# Fitting a Nanobody to the Loops of a DUF7668 Domain

## The two chains and the site

The target was a DUF7668 domain-containing protein from Sphingomonas, and the binder was a nanobody of 126 residues. Every structure and every binding outcome described here was computed, and none was measured at the bench.

Target sequence: MTPDAIEKVVFRLLEALADGEYATAIRKCSNSRLTADDLDRTISIYGRTIIKPPLHLFEHLDCVAIQGRADPAWSVRAPLWTLEEGRSDLTLELTVTEVNRSLFTEIDDLKVM

Starting nanobody sequence: QVQLVESGGGSVQAGGSLRLSCAASGNLLSVLIYGWFRQAPGKEREGVAALSWDGRSTYYADSVKGRFTVSLDNAKNTVYLQMNSLKPEDTALYYCAAVPPNLPPGGFRPESYAYWGQGTQVTVSA

Residues are numbered sequentially along each chain as shown, so the nanobody's numbers do not follow a conventional antibody scheme.

The nanobody addressed two stretches of target loop, Thr49 to His56 and Trp81 to Arg87, with Asp19 and His60 contributed by helices nearby. The surface was mixed. Ile51, Pro53, Pro54, Leu55, Trp81 and Leu83 offered greasy contact, Lys52 and Arg87 carried positive charge, and Asp19, Glu84 and Glu85 carried negative charge.

All three of the nanobody's binding loops took part in the starting model. In CDR1, Leu29 lay against the target's His56, Leu32 against Ile51, Trp81 and Gly86, and Ile33 against Leu83. In CDR2, Trp53 covered Lys52, Pro53 and Leu55 and hydrogen-bonded to the backbone of Lys52 and Pro53, while Asp54 paired with Lys52 and Arg56 with Asp19. In CDR3, Pro101 met Pro54 and Trp81, Pro105 met Glu85, and the backbone of Gly107 bonded to that of Glu84.

## CDR2 and CDR1 over Ile51, Trp81 and Leu83

The first candidate carried S57Y, in CDR2. The predicted affinity conferred by this change trailed that of the running best, here the starting design, by a wide margin. Ser57 had made only light contact with the target's Thr49, Ile50, Ile51 and Leu83. With tyrosine there, the model could not settle on a trustworthy placement, perhaps because the large ring needed more room than serine had used.

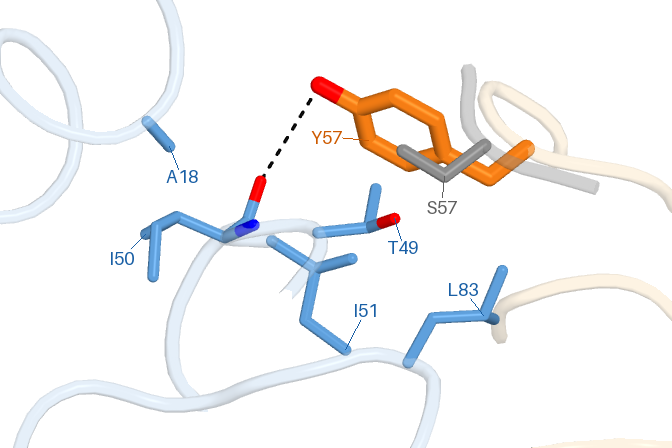
Close-up of S57Y near target residues Thr49, Ile50, Ile51 and Leu83, with the old side chain in gray, the new one in orange and the target in blue. These views use one predicted model apiece and draw its polar contacts as dashes; the discussion ignores those that don't recur across predictions.

The next candidate joined L32F + P101Y, one change in CDR1 and one in CDR3. From what the model says, the pair likely diminished binding, and by a large amount. Leu32 had rested on Ile51, Trp81 and Gly86, and Pro101 on Pro54 and Trp81. Neither new side chain was placed with confidence. Two larger aromatic groups may have crowded the area around Trp81, though the pair cannot show which one mattered more.

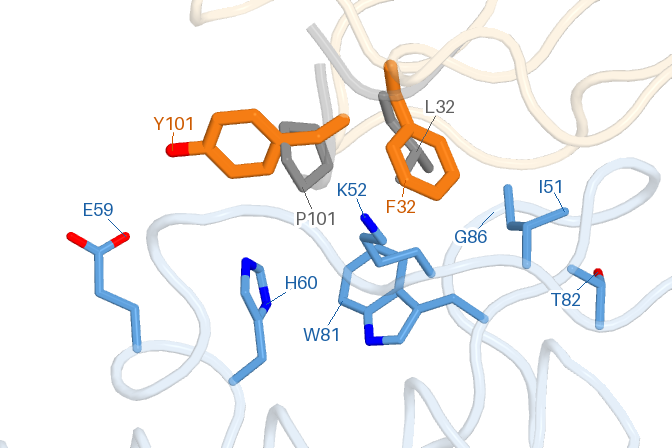
Close-up of L32F + P101Y near target residues Ile51, Trp81 and Gly86.

L32H + R56K changed CDR1 and CDR2 together. With these changes, the modelled hold of the binder on the target loosened. His32 kept Ile51 and Trp81, added Pro54 and hydrogen-bonded to the backbone of Lys52, but gave up Gly86. Lys56 kept the salt bridge with Asp19. Elsewhere, Leu29 lost His56, Trp53 lost Pro53, and Asp54 lost its salt bridge with Lys52. The new hydrogen bond apparently did not repay these losses, and the two changes were not separated.

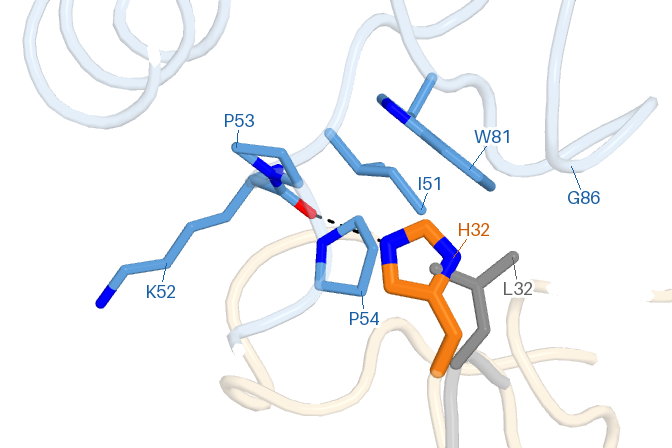
Close-up of L32H near target residues Ile51, Lys52, Pro54 and Trp81.

I33Y altered the neighboring CDR1 position. In this binder, the change was predicted to reduce binding sharply. Ile33 had sat against the target's Leu83, one greasy side chain on another. The model gave no reliable position for the tyrosine, whose greater size and polar hydroxyl may have suited that contact poorly.

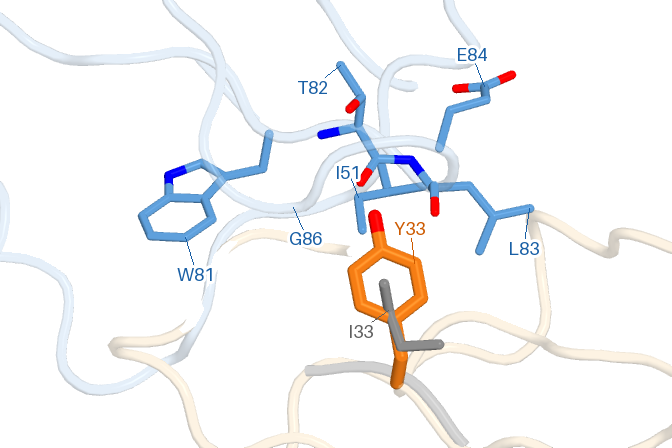
Close-up of I33Y, laid onto the earlier design's pose, near target residues Ile51, Trp81 and Leu83.

## From His56 to the Glu85 loop

L29H was made at the CDR1 residue facing His56. Its consequence was strengthened binding, by the model's prediction, and the change was carried forward. His29 touched Leu55 as well as His56, where leucine had reached only His56. The salt bridge between Asp54 and Lys52 was lost, but Arg56 also no longer sat close to the like-charged Lys52. The broader contact of an aromatic, polar side chain may explain the gain.

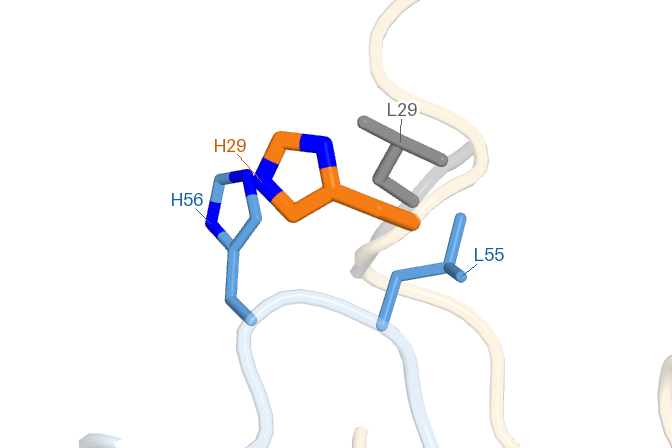
Close-up of L29H near target residues Leu55 and His56.

S52G + G107S then paired a change in CDR2 with one in CDR3, on the background containing His29. From what the model says, the two together likely diminished binding greatly. Ser52 had rested on Ile51, whereas Gly52 made only slight contact with Leu83. Position 107 touched Glu84 lightly before and after. Asp54 regained its salt bridge with Lys52, but His29 lost His56 and Leu32 lost Pro54. Removing the side chain at position 52 may have cost useful contact, although the pairing leaves the blame unassigned.

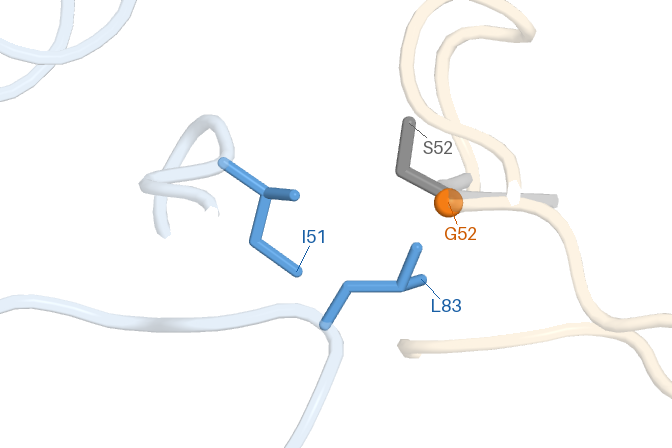
Close-up of S52G near target residues Ile51 and Leu83.

P104L stood alone in CDR3. With this change, the computed hold of the binder on the target loosened markedly. Pro104 had only grazed Glu85, while Leu104 lay against Arg87. Tyr59 gained contact with Leu83, yet Pro105 lost Gly86, and the backbone hydrogen bond between Gly106 and Glu84 disappeared. A greasy side chain beside a charged arginine was probably a poor exchange for that bond.

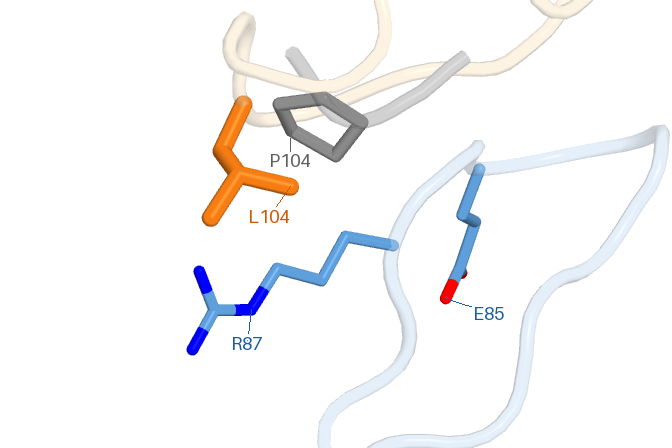
Close-up of P104L, with the old binder laid onto the new pose, near target residues Glu85 and Arg87.

## The surroundings of Asp19 and Trp81

R56Y + T58L changed two CDR2 positions. In this binder, the pair was predicted to reduce binding severely. Arg56 had formed a salt bridge with the target's Asp19, and Thr58 had brushed Leu83. Neither replacement received a dependable position. Tyrosine carries no positive charge to answer Asp19, which may have contributed, but the effect of leucine at position 58 was not tested separately.

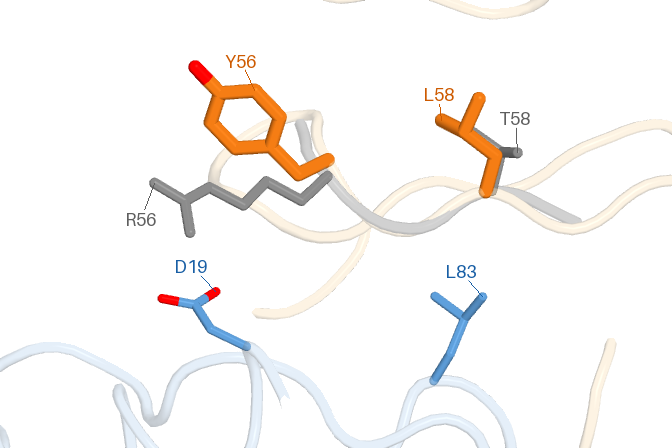
Close-up of R56Y + T58L near target residues Asp19 and Leu83.

L32S + P104I combined CDR1 and CDR3. The consequence was much weakened binding, as the model saw it. In the running best, Leu32 covered Ile51, Pro54, Trp81 and Gly86, while Pro104 made slight contact with Glu85. The altered binder had no convincing placement. Serine is smaller and more polar than leucine, so it probably offered less to the greasy surface, though isoleucine at position 104 could also have played a part.

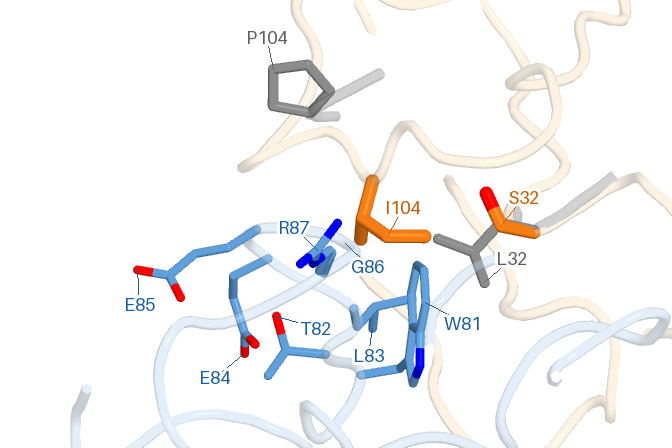
Close-up of L32S + P104I, laid onto the earlier design's pose, near target residues Trp81, Glu85 and Gly86.

## The CDR3 backbone beside Leu83 to Gly86

P105G changed the CDR3 residue lying against Glu84, Glu85 and Gly86. The predicted affinity it conferred exceeded that of the running best, so Gly105 joined His29 in the design carried forward. The proline's side-chain contacts gave way to backbone hydrogen bonds from Gly105 to Glu85 and Gly86. Gly107 gained one with Leu83, while Gly106 lost its own with Glu84 and His29 lost Leu55. Glycine's freer backbone probably helped the loop run alongside the target's.

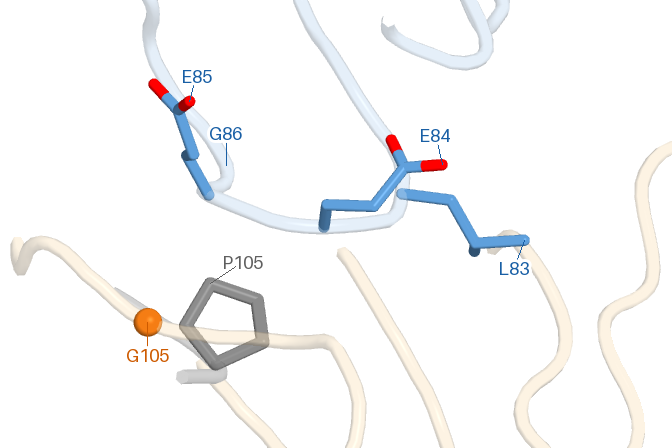
Close-up of P105G near target residues Leu83, Glu84, Glu85 and Gly86.

G107I fell two residues further along the same loop. With this change, the modelled hold on the target loosened greatly. The backbone bond between Gly107 and Leu83 was replaced by side-chain contact with the same residue. His29 regained Leu55, and Asn102 hydrogen-bonded to His60, but Gly105 lost its backbone bonds with both Glu85 and Gly86. The bulk of isoleucine may have disturbed the close run of the two backbones.

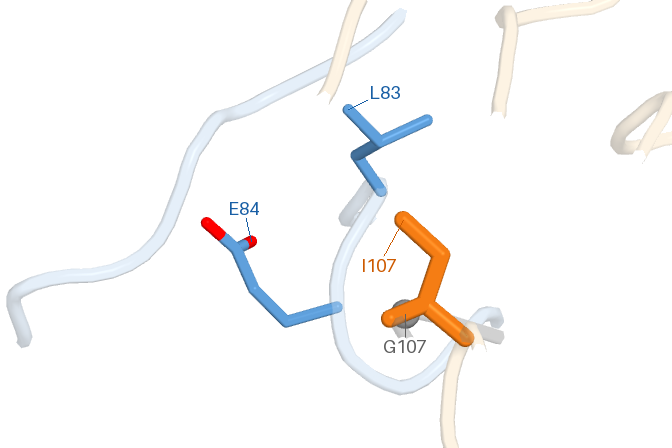
Close-up of G107I near target residues Leu83 and Glu84.

## CDR2 beside Ile51 and Lys52

S52M returned to the CDR2 serine resting on Ile51. In this binder, the change was expected to reduce binding by a wide margin. No credible arrangement of the complex emerged with methionine in place. Greasy character alone would seem compatible with Ile51, so the longer side chain's size is the likelier difficulty.

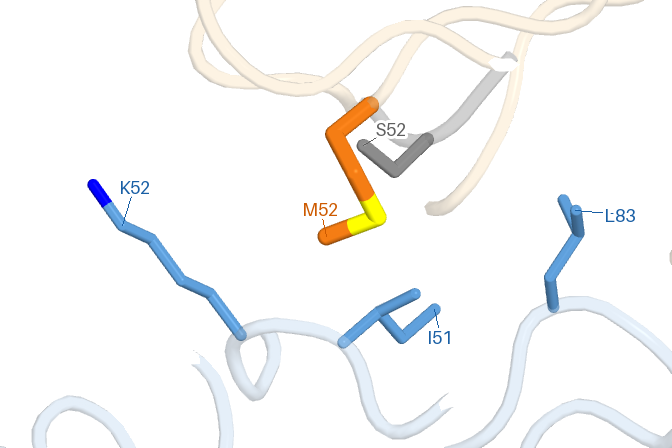
Close-up of S52M near target residues Ile51, Lys52 and Leu83.

D54N + G107N linked CDR2 with CDR3. The predicted consequence was badly weakened binding. Asp54 had lain against Lys52, and Gly107 had held its backbone bond with Leu83. The model was unsure where both asparagines belonged. Loss of the negative charge facing Lys52 and the added side chain at position 107 are both plausible causes, and this pair cannot separate them.

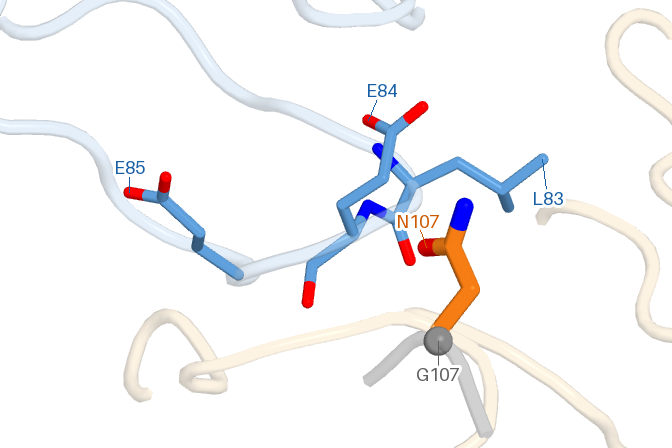
Close-up of G107N, laid onto the earlier design's pose, near target residues Leu83, Glu84 and Glu85.

D54Q tested position 54 by itself. The predicted affinity it conferred trailed that of the running best. Gln54 still lay against Lys52, and Gly107 even gained a backbone hydrogen bond with Glu84. What had gone was the negative charge, and a neutral glutamine probably answered the positive lysine less well.

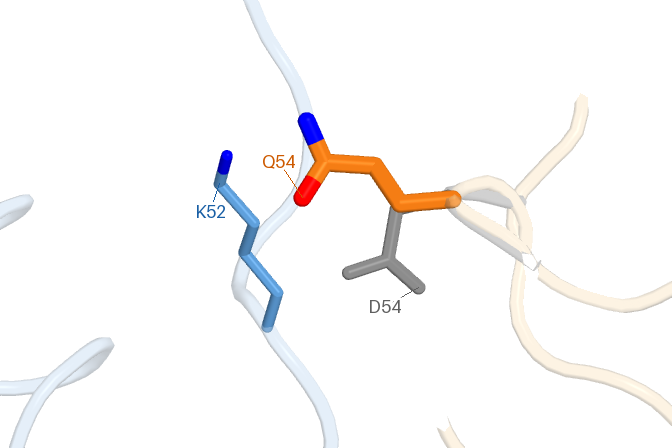
Close-up of D54Q near target residue Lys52.

## Leu83 and the neighboring glutamates

T58A + Y59M replaced two adjacent CDR2 residues. From what the model says, the pair likely enhanced binding, and both changes were carried forward with His29 and Gly105. Position 58 brushed Leu83 before and after. Tyr59 had also made only slight contact with Leu83, whereas Met59 settled against both Leu83 and Glu84. Methionine's flexible, greasy side chain probably suited Leu83, but alanine's share of the gain is unknown.

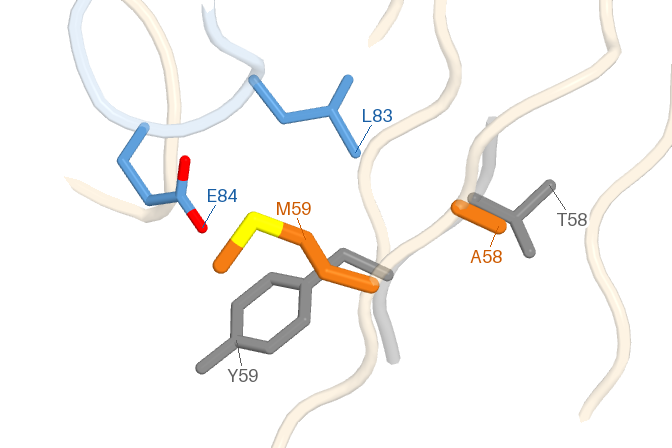
Close-up of T58A + Y59M near target residues Leu83 and Glu84.

G105F placed an aromatic ring at the CDR3 position now held by glycine. In this binder, the change was predicted to reduce binding. The backbone hydrogen bonds to Glu85 and Gly86 vanished, leaving Phe105 in only light contact with the same two residues. The ring apparently could not compensate for those bonds.

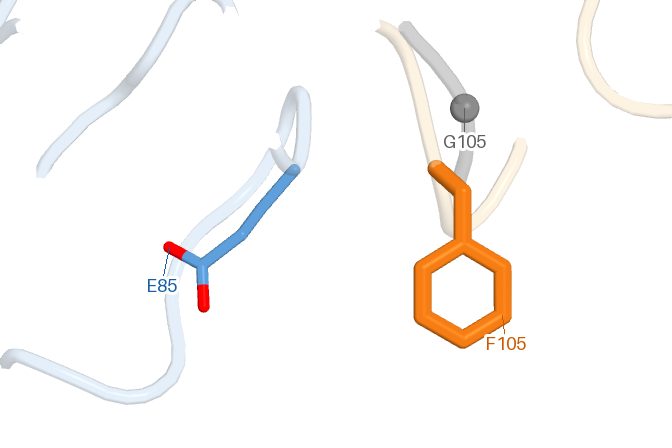
Close-up of G105F near target residue Glu85.

## Ile51, Glu84 and Trp81 once more

S52E brought a charged side chain to the CDR2 position on Ile51. The consequence was greatly weakened binding, according to the prediction. The model offered no pose worth relying on. Glutamate is both larger than serine and negatively charged, and either property could have been unwelcome beside a greasy isoleucine.

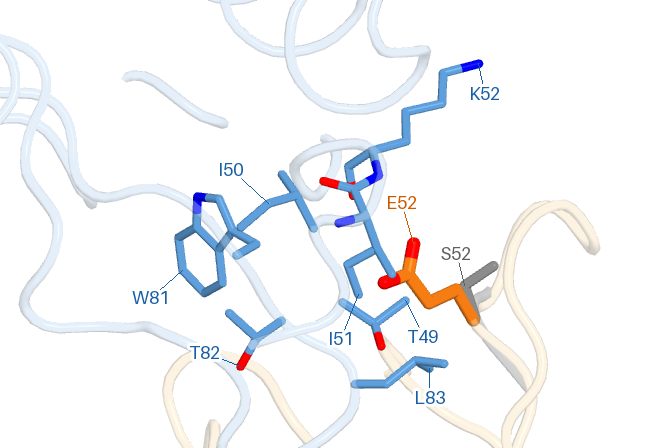
Close-up of S52E, laid onto the earlier design's pose, near target residues Ile51, Lys52 and Leu83.

G106R lay in CDR3, between the two glycines whose backbones bonded to the target. The predicted affinity it conferred trailed that of the running best by a large margin. Gly106 had lightly touched Leu83 and Glu84, and Arg106 only grazed Glu84. Gly105 lost its backbone bond with Gly86, and Gly107 lost its bond with Leu83. Opposite charge near Glu84 seemingly did not make up for the disrupted backbone pairing.

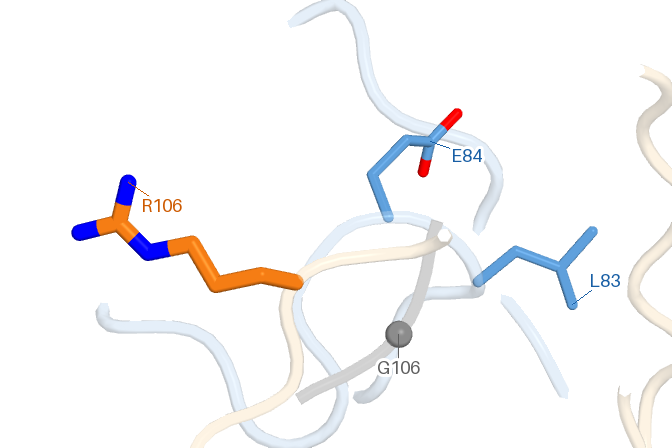
Close-up of G106R near target residues Leu83 and Glu84.

L32Q + A58D changed CDR1 and CDR2 together. From what the model says, the pair likely diminished binding. Gln32 kept Ile51 and Trp81 and hydrogen-bonded to the backbone of Lys52, but lost Pro54 and Gly86. Asp58 still only brushed Leu83. Ile33 gained Ile51, and the backbones of Pro101 and Asn102 hydrogen-bonded to Trp81 and Arg87, while Trp53 lost Pro54 and Pro101 lost its packing on Trp81. The added polar contacts perhaps did not repay the lost greasy ones, though neither change was isolated.

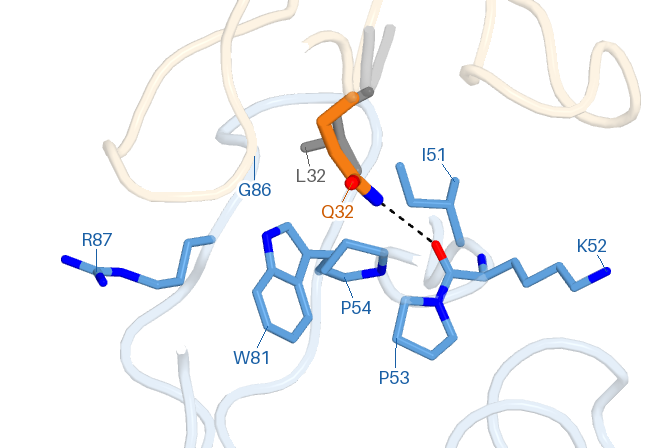
Close-up of L32Q near target residues Ile51, Lys52, Pro54, Trp81 and Gly86.

## The completed interface

The best design overall carried L29H + P105G + T58A + Y59M relative to the start, and its predicted binding was far stronger than the starting design's.

Final nanobody sequence: QVQLVESGGGSVQAGGSLRLSCAASGNLHSVLIYGWFRQAPGKEREGVAALSWDGRSAMYADSVKGRFTVSLDNAKNTVYLQMNSLKPEDTALYYCAAVPPNLPGGGFRPESYAYWGQGTQVTVSA

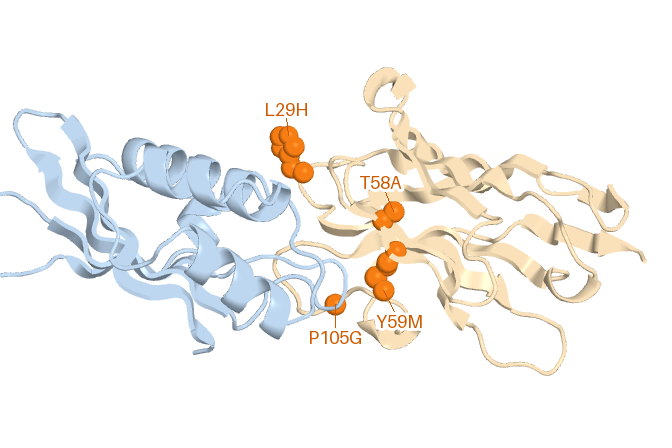
The whole final complex, with the target in pale blue, the binder in pale orange and the side chains that differ from the start as orange spheres.

## What this target wants from a binder

The predictions favor a greasy CDR1 center. Leucine at position 32 covered Ile51, Pro54, Trp81 and Gly86, and phenylalanine, histidine, serine and glutamine all accompanied weaker predictions, though always alongside a second change. Isoleucine at position 33 suited Leu83 better than tyrosine did. At position 29, histidine was preferred to leucine beside Leu55 and His56.

In CDR2, the predictions favor a small serine at position 52. Methionine and glutamate each fared far worse alone, and glycine did so in a pair. Serine was likewise preferred to tyrosine at position 57. A negative charge at position 54 suited Lys52, and a positive one at position 56 suited Asp19, although changes at position 56 were tried only in pairs. Trp53, never altered, held Lys52 through Leu55 throughout the final model. Methionine at position 59 accompanied a gain near Leu83 and Glu84, with alanine at position 58 sharing the uncertainty.

In CDR3, the need was for backbone access more than for side chains. Glycine at position 105 outperformed both proline and phenylalanine, and the neighboring glycines were best left bare: arginine at position 106 and isoleucine at position 107 each cost backbone bonds. Proline was preferred to leucine at position 104, and proline at position 101 remained a sound partner for Pro54 and Trp81, its replacement having been tried only in a pair. Overall, the predictions advise against bulk where the chains run close, against polar substitutes in the greasy center, and against giving up the charges that face Lys52 and Asp19.